Sequence changes in a nanobody against a DUF3019 domain-containing protein

The target is a DUF3019 domain-containing protein from Thalassotalea euphylliae. The site studied here poses a mixed chemical problem. Greasy leucine, alanine and valine side chains lie among acidic and basic ones, and nearby strand and loop backbone offers hydrogen bonds. A binder therefore has to bury nonpolar surface while answering charges of both signs. The binder is a nanobody, a single antibody domain that reaches its target mainly through three loops, CDR1, CDR2 and CDR3. All structures and binding results described here come from computation; none has been measured in a laboratory.

Target sequence: MLSLPTSAATWQVQPKVCITRDANQTCRLELTILFPPSTSGEFCLYLHQVNQPAQQVKCWLRLPEQETLPISYQASSQLLLKNELAQVVQRAELEVKTLTTRRKRVRAPWSFF
Starting nanobody sequence: QVQLVETGGGLVQAGGSLRLSCAASGNISSIRAMGWFRQAPGKQRELVAAIRIYGSPYYADSVKGRFTISRDNTKGSVYLQMNSLKPEDTAVYYCAAYVETDDLDTKPYWGRGTQVTVSS

Both chains are numbered sequentially from their first residue. In the starting model, binder residues A33, F37, L47 and Y98 pack on target L85. Binder R52 forms a salt bridge with target E42, and CDR3 runs along target residues from L80 to R91. Each variant below is compared with the incumbent, the best design so far.

1. This variant carries R52V in CDR2 with E100D, D103E and T106I in CDR3. In the incumbent, R52 pairs with target E42 and packs on E84, E100 comes only marginally near K82, D103 makes a backbone hydrogen bond to R91, and the T106 side chain hydrogen-bonds to the backbone of A86. The combination is predicted to greatly diminish binding, and the incumbent stays. The model finds no dependable pose, so there are no new contacts to read. One possible reason is that valine cannot replace the arginine's charge opposite E42, but the four mutations are not separated.

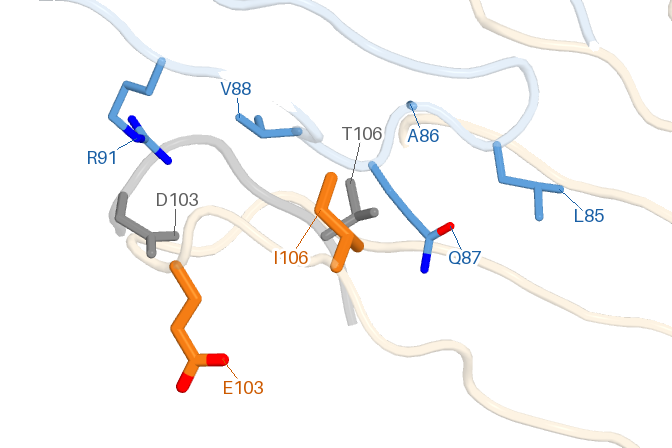
Close-up of T106I and D103E laid onto the earlier design's pose, with the old side chains gray, the new ones orange and target residues L85, A86, Q87, V88 and R91 blue. Throughout, dashed lines are the polar contacts of just the one model drawn; the text counts only contacts that most of the models share.

2. The single mutation L104G acts in CDR3, where L104 packs on target H48 and L80 and its backbone hydrogen-bonds to K82. Predicted binding is left about unchanged, and the incumbent is kept. G104 retains the backbone bond to K82 but loses the side-chain packing, while binder E100 gains a hydrogen bond to the backbone of A54. That new polar contact may offset the lost nonpolar one.

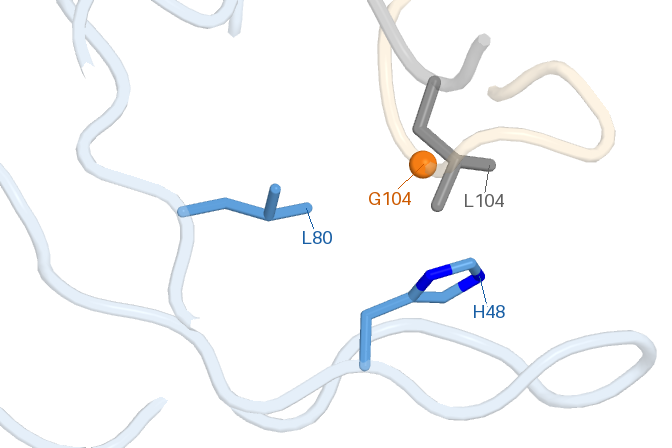
Close-up of L104G beside target residues H48 and L80.

3. D105Y changes a CDR3 residue whose side chain hydrogen-bonds to the backbone of target V88 and packs on V88. The mutation is predicted to greatly diminish binding, so the incumbent remains in place. No reliable placement of Y105 emerges. A large aromatic ring in place of a small acid may not fit this loop as it stands.

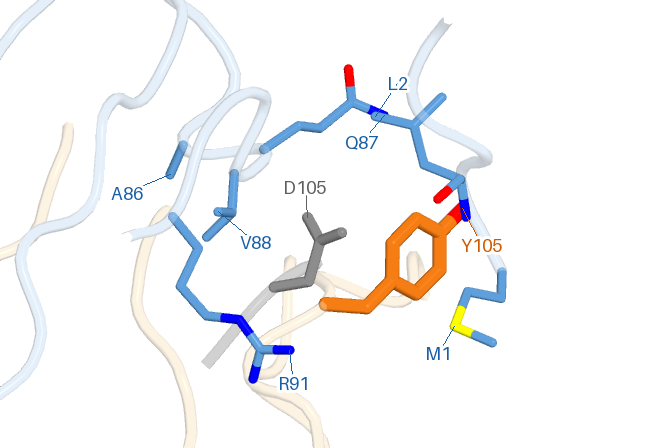
Close-up of D105Y, with target residues M1, L2, A86, Q87, V88 and R91 drawn.

4. In D103Y, the CDR3 residue replaced is one whose backbone hydrogen-bonds to target R91. This variant is predicted to diminish binding, and the incumbent is unchanged. Y103 keeps the same backbone bond, so the contacts do not explain the loss; the tyrosine's much greater bulk may be poorly accommodated.

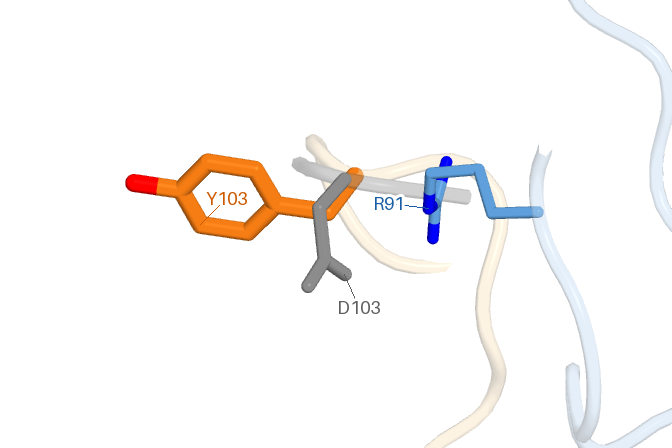
Close-up of D103Y beside target residue R91.

5. Four mutations come together here: Y58H in CDR2, and Y98F, L104G and D105E in CDR3. Y58 packs on target E42 and E84, Y98 on L85 and Q87, and L104 on H48 and L80 with a backbone bond to K82, while D105 bonds to the backbone of V88 and packs on it. As a set they are predicted to diminish binding, and the incumbent holds. H58 keeps only E84, F98 keeps only L85, and G104 keeps only its backbone bond. E105 gains a salt bridge with R91 but loses the hydrogen bond to V88; E100 gains a salt bridge with K82 and a bond to the backbone of A54, and L47 loses E84. The added charge pairs apparently do not pay for the contacts lost, though no single mutation can be blamed.

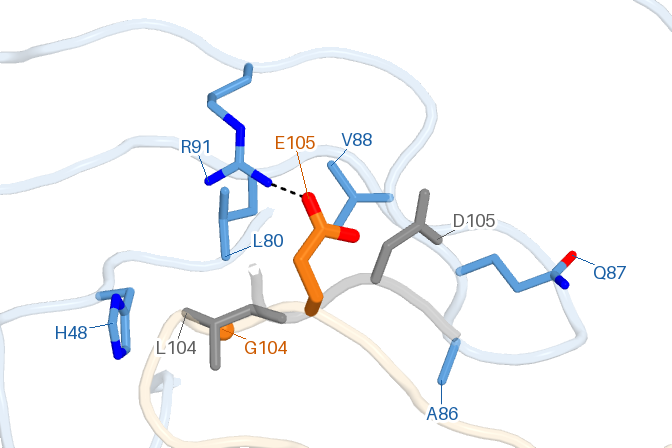
Close-up of L104G and D105E, with target residues H48, L80, A86, Q87, V88 and R91 drawn.

6. D105L returns to the CDR3 aspartate that bonds to the backbone of target V88 and packs on its side chain. It is predicted to greatly diminish binding, leaving the incumbent as it was. The modelled complex is too uncertain to assign contacts to L105. Leucine has no polar side-chain group with which to keep the hydrogen bond, which probably matters.

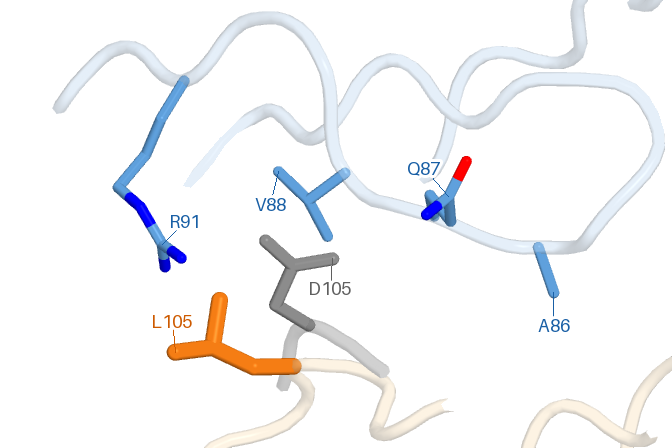
Close-up of D105L, with target residues A86, Q87, V88 and R91 drawn.

7. This variant joins R32N and A33L in CDR1 with Y58F in CDR2 and L104Q in CDR3. R32 lies at the edge of contact with target A86, A33 packs on L85, Y58 packs on E42 and E84, and L104 packs on H48 and L80 while its backbone bonds to K82. Together the mutations are predicted to greatly diminish binding, and the incumbent is retained. No trustworthy interface results. Leucine may be too large for the place where A33 meets L85, but the combination leaves this untested.

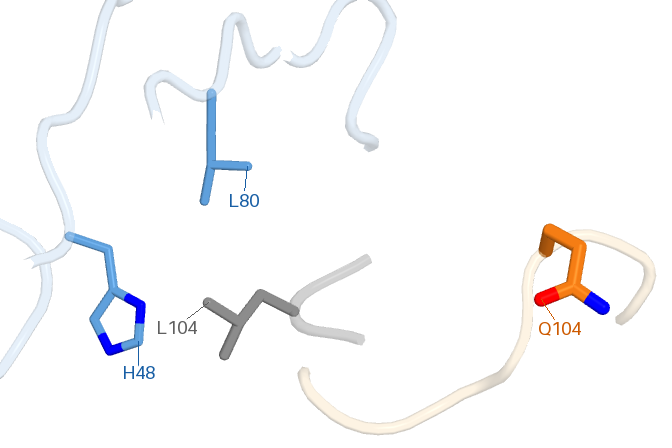
Close-up of L104Q laid onto the earlier design's pose, with target residues H48 and L80 drawn.

8. T106S concerns the CDR3 threonine whose side chain hydrogen-bonds to the backbone of target A86 and packs on that residue. Binding is predicted to stay about the same, and the incumbent is not replaced. S106 keeps both contacts. Serine shares threonine's hydroxyl group, which likely explains the small effect.

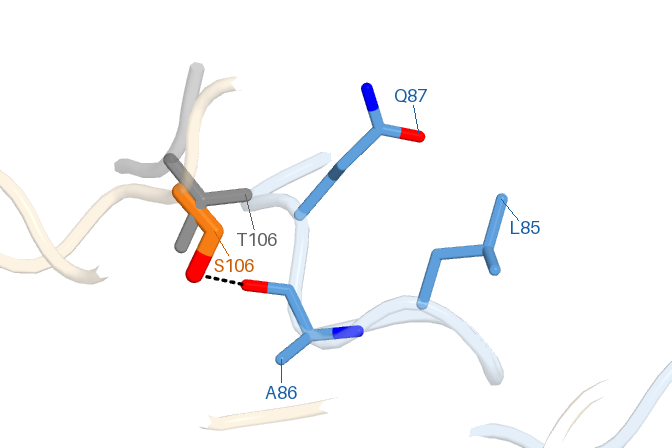
Close-up of T106S, with target residues L85, A86 and Q87 drawn.

9. R52T and Y54A in CDR2 are combined with D103N and L104M in CDR3. R52 forms the salt bridge with target E42 and packs on E84, Y54 has no lasting contact with the target, D103 makes its backbone bond to R91, and L104 packs on H48 and L80 with a backbone bond to K82. The prediction is that this set greatly diminishes binding; the incumbent carries on. The model does not settle on a credible complex. Threonine, being uncharged, cannot form the salt bridge to E42, which may contribute, but the mutations remain entangled.

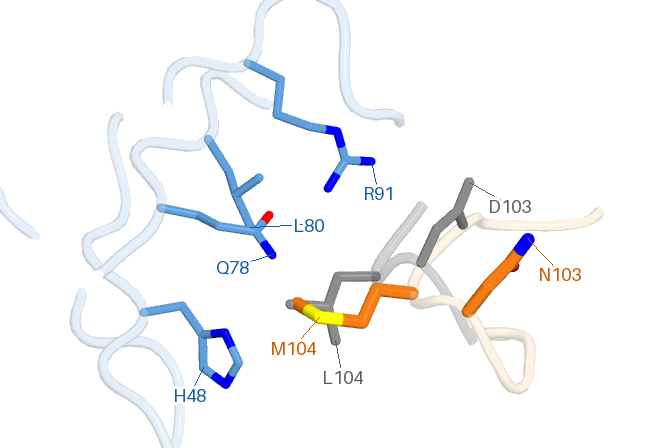
Close-up of L104M and D103N laid onto the earlier design's pose, with target residues H48, Q78, L80 and R91 drawn.

10. D105F again replaces the CDR3 aspartate that bonds to the backbone of target V88 and packs against it. This variant is predicted to greatly diminish binding, and the incumbent stands. F105 has no contacts that can be assigned with confidence. Phenylalanine is large and cannot keep the side-chain hydrogen bond, a plausible reason for the loss.

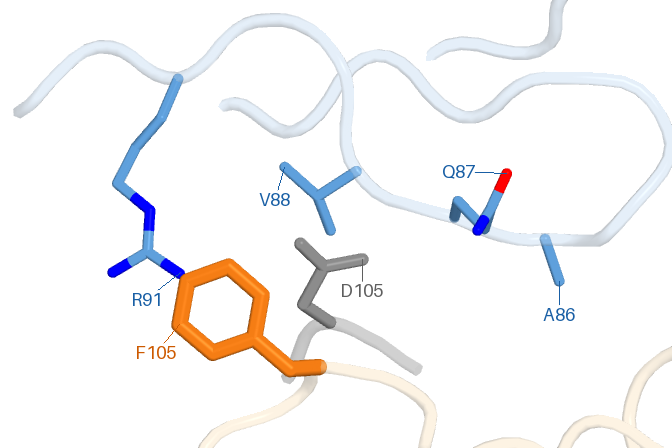
Close-up of D105F, with target residues A86, Q87, V88 and R91 drawn.

11. D102P changes a CDR3 residue that has no steady contact with the target. The mutation is predicted to boost binding, and this variant becomes the incumbent. P102 likewise shows no steady contact, so the interface itself does not explain the gain. Proline is more rigid than aspartate and may help hold the loop in a suitable shape.

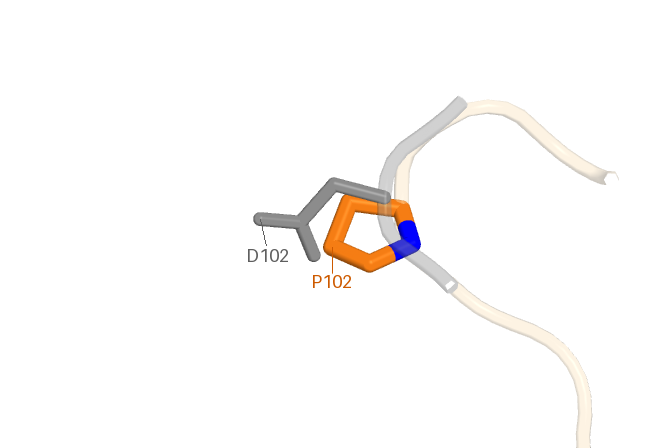
Close-up of D102P, where no target residue is close enough to be drawn.

12. On the incumbent with P102, this variant adds R32Q in CDR1, P57G in CDR2, and L104G and D105Y in CDR3. R32 only grazes target A86 and P57 only grazes E42; L104 packs on H48 and L80 with a backbone bond to K82, and D105 bonds to the backbone of V88 and packs on it. The set is predicted to boost binding, and all four mutations are carried forward alongside D102P. Q32 now hydrogen-bonds to K82, G57 has no steady contact, G104 keeps its backbone bond, and Y105 packs on L80, V88 and R91. Elsewhere, A50 gains L85, S56 gains a hydrogen bond to E42 and E100 one to the backbone of A54, while L47 loses E84 and D103 loses its bond to R91. Removing the L104 side chain may make room for the Y105 ring near L80, but credit cannot be divided among the four.

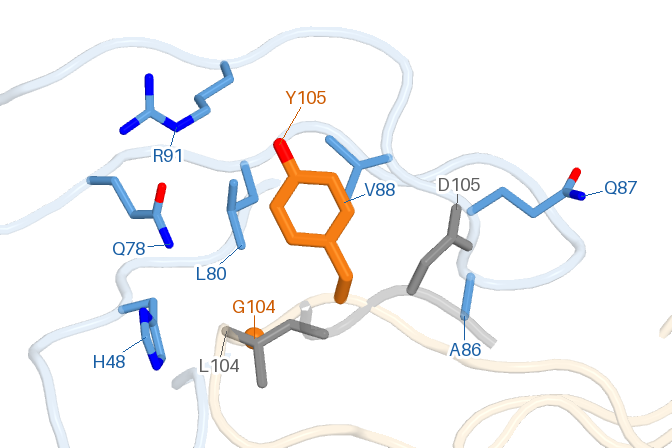
Close-up of L104G and D105Y, with target residues H48, Q78, L80, A86, Q87, V88 and R91 drawn.

13. T106I is made in the new incumbent, where the T106 side chain still bonds to the backbone of target A86 and packs on A86. It is predicted to diminish binding, so the incumbent stays. The binder takes a different pose, in which I106 packs on target L29 and makes backbone-to-backbone hydrogen bonds with R28 and E30. Isoleucine lacks the hydroxyl needed for the original side-chain bond, which may favor the shift.

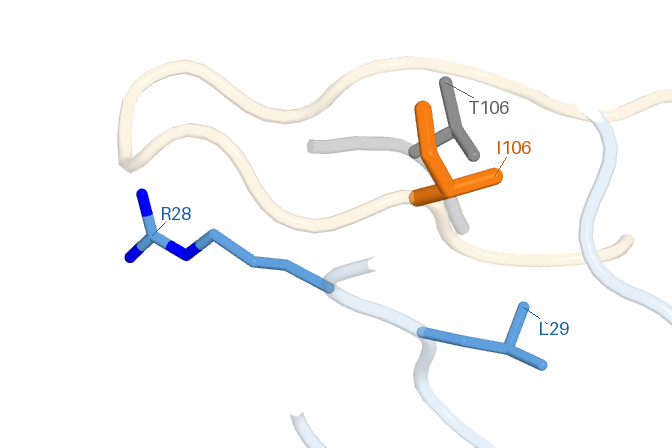
Close-up of T106I, with the old binder laid onto the new pose and target residues R28 and L29 drawn.

14. Q32L in CDR1, Y58W in CDR2, and G104Y and T106S in CDR3 make up this variant. Q32 hydrogen-bonds to target K82, Y58 packs on E84, G104 makes its backbone bond to K82, and T106 bonds to the backbone of A86 and packs on that residue. The four are predicted to greatly diminish binding, and the incumbent is kept. No convincing pose is available for comparison. Tyrosine at 104 would put a second large ring beside Y105, so crowding is possible, though unproven within this set.

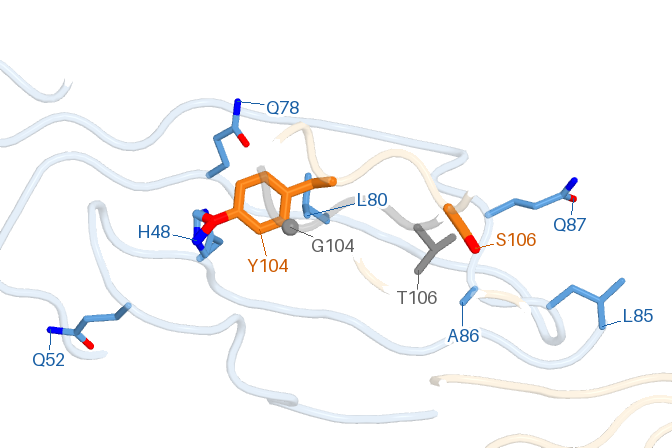
Close-up of G104Y and T106S, with target residues H48, Q52, Q78, L80, L85, A86 and Q87 drawn.

15. Here Q32R in CDR1 and S56A in CDR2 accompany P102E and Y105D in CDR3. Q32 bonds to target K82, S56 bonds to E42, the P102 backbone bonds to H48, and Y105 packs on L80, V88 and R91. The combination is predicted to diminish binding, and the incumbent remains. R32 only skims A86, A56 has no steady contact, and E102 keeps the backbone bond to H48. D105 bonds to the backbone of V88 and packs on it, while the D103 backbone bond moves from Q78 to R91. Loss of the aromatic packing by Y105 is one likely factor, but not an isolated one.

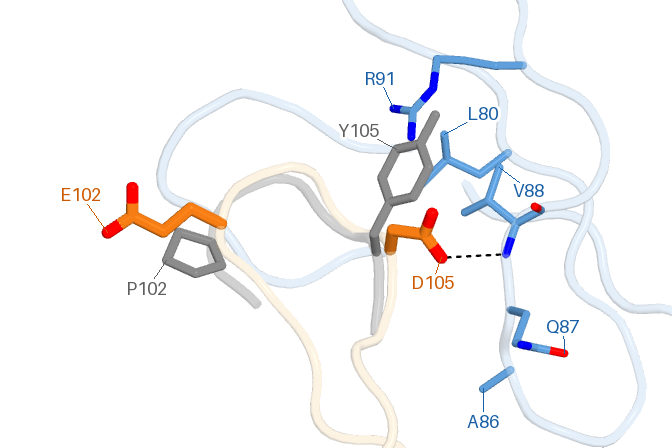
Close-up of Y105D and P102E, with target residues L80, A86, Q87, V88 and R91 drawn.

16. R52E, S56A and G57N in CDR2 are combined with T106A in CDR3. R52 forms a salt bridge with target E42 and packs on E42, C44 and E84; S56 bonds to E42, G57 has no steady contact, and T106 bonds to the backbone of A86 and packs on it. This variant is predicted to greatly diminish binding, and the incumbent is not displaced. The mutated residues have no reliable modelled contacts. Glutamate at 52 would bring a negative charge toward E42 and E84, so repulsion is a reasonable suspicion, although the other changes may share the blame.

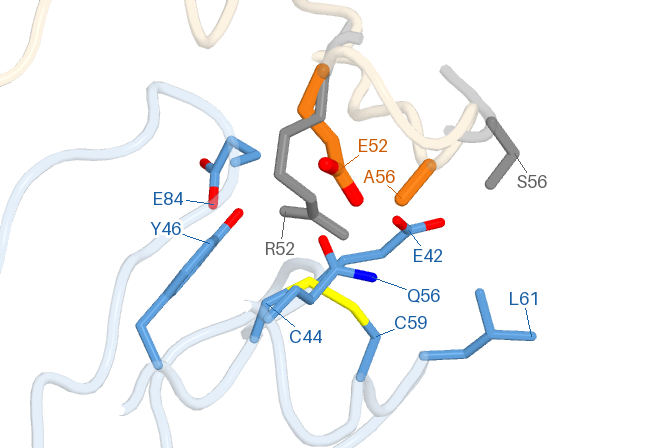
Close-up of R52E and S56A laid onto the earlier design's pose, with target residues E42, C44, Y46, Q56, C59, L61 and E84 drawn.

The best predicted design is the variant of paragraph 12, which carries R32Q, P57G, D102P, L104G and D105Y. Its modelled interface is held with moderate confidence.

Final nanobody sequence: QVQLVETGGGLVQAGGSLRLSCAASGNISSIQAMGWFRQAPGKQRELVAAIRIYGSGYYADSVKGRFTISRDNTKGSVYLQMNSLKPEDTAVYYCAAYVETPDGYTKPYWGRGTQVTVSS

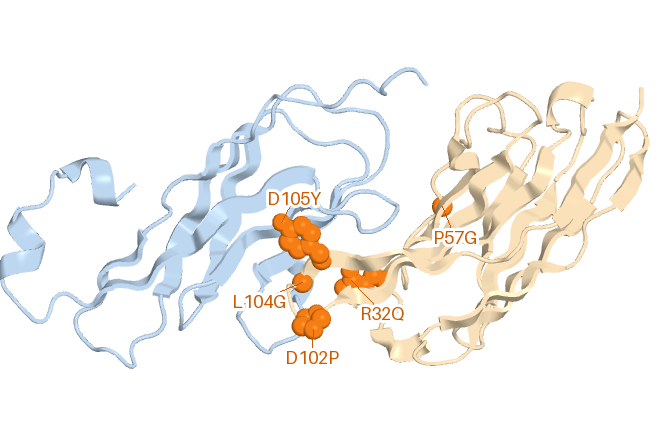
The whole final complex, with the target pale blue, the binder pale orange and the side chains that differ from the start shown as orange spheres.

What this target wants from a binder, as far as the predictions show, is a nonpolar center flanked by well-placed polar groups. Around target L85, they favor the modest nonpolar and aromatic surface of A33, F37, L47, A50 and Y98. Opposite E42 and E84, they favor a positive charge at 52: valine, threonine and glutamate all appear there in failing variants, though always with other mutations. In the best design, Q32 reaches K82 and S56 reaches E42, but neither contact is tested alone.

In CDR3, position 106 appears to need a small side chain with a hydroxyl. Serine alone is tolerated, whereas isoleucine alone is predicted to weaken binding. Position 104 tolerates glycine, whose backbone still meets K82; glutamine, methionine and tyrosine there occur only in losing combinations. Proline at 102 is favored on its own, for reasons the contacts do not show. Tyrosine at 103 is best avoided.

Position 105 depends on its surroundings. In the starting loop aspartate is favored, and tyrosine, leucine and phenylalanine each fail alone. Tyrosine succeeds only alongside P102, G104, Q32 and G57, and which of these it needs remains unresolved. The predictions thus advise against judging a large side chain at 105 apart from the loop around it.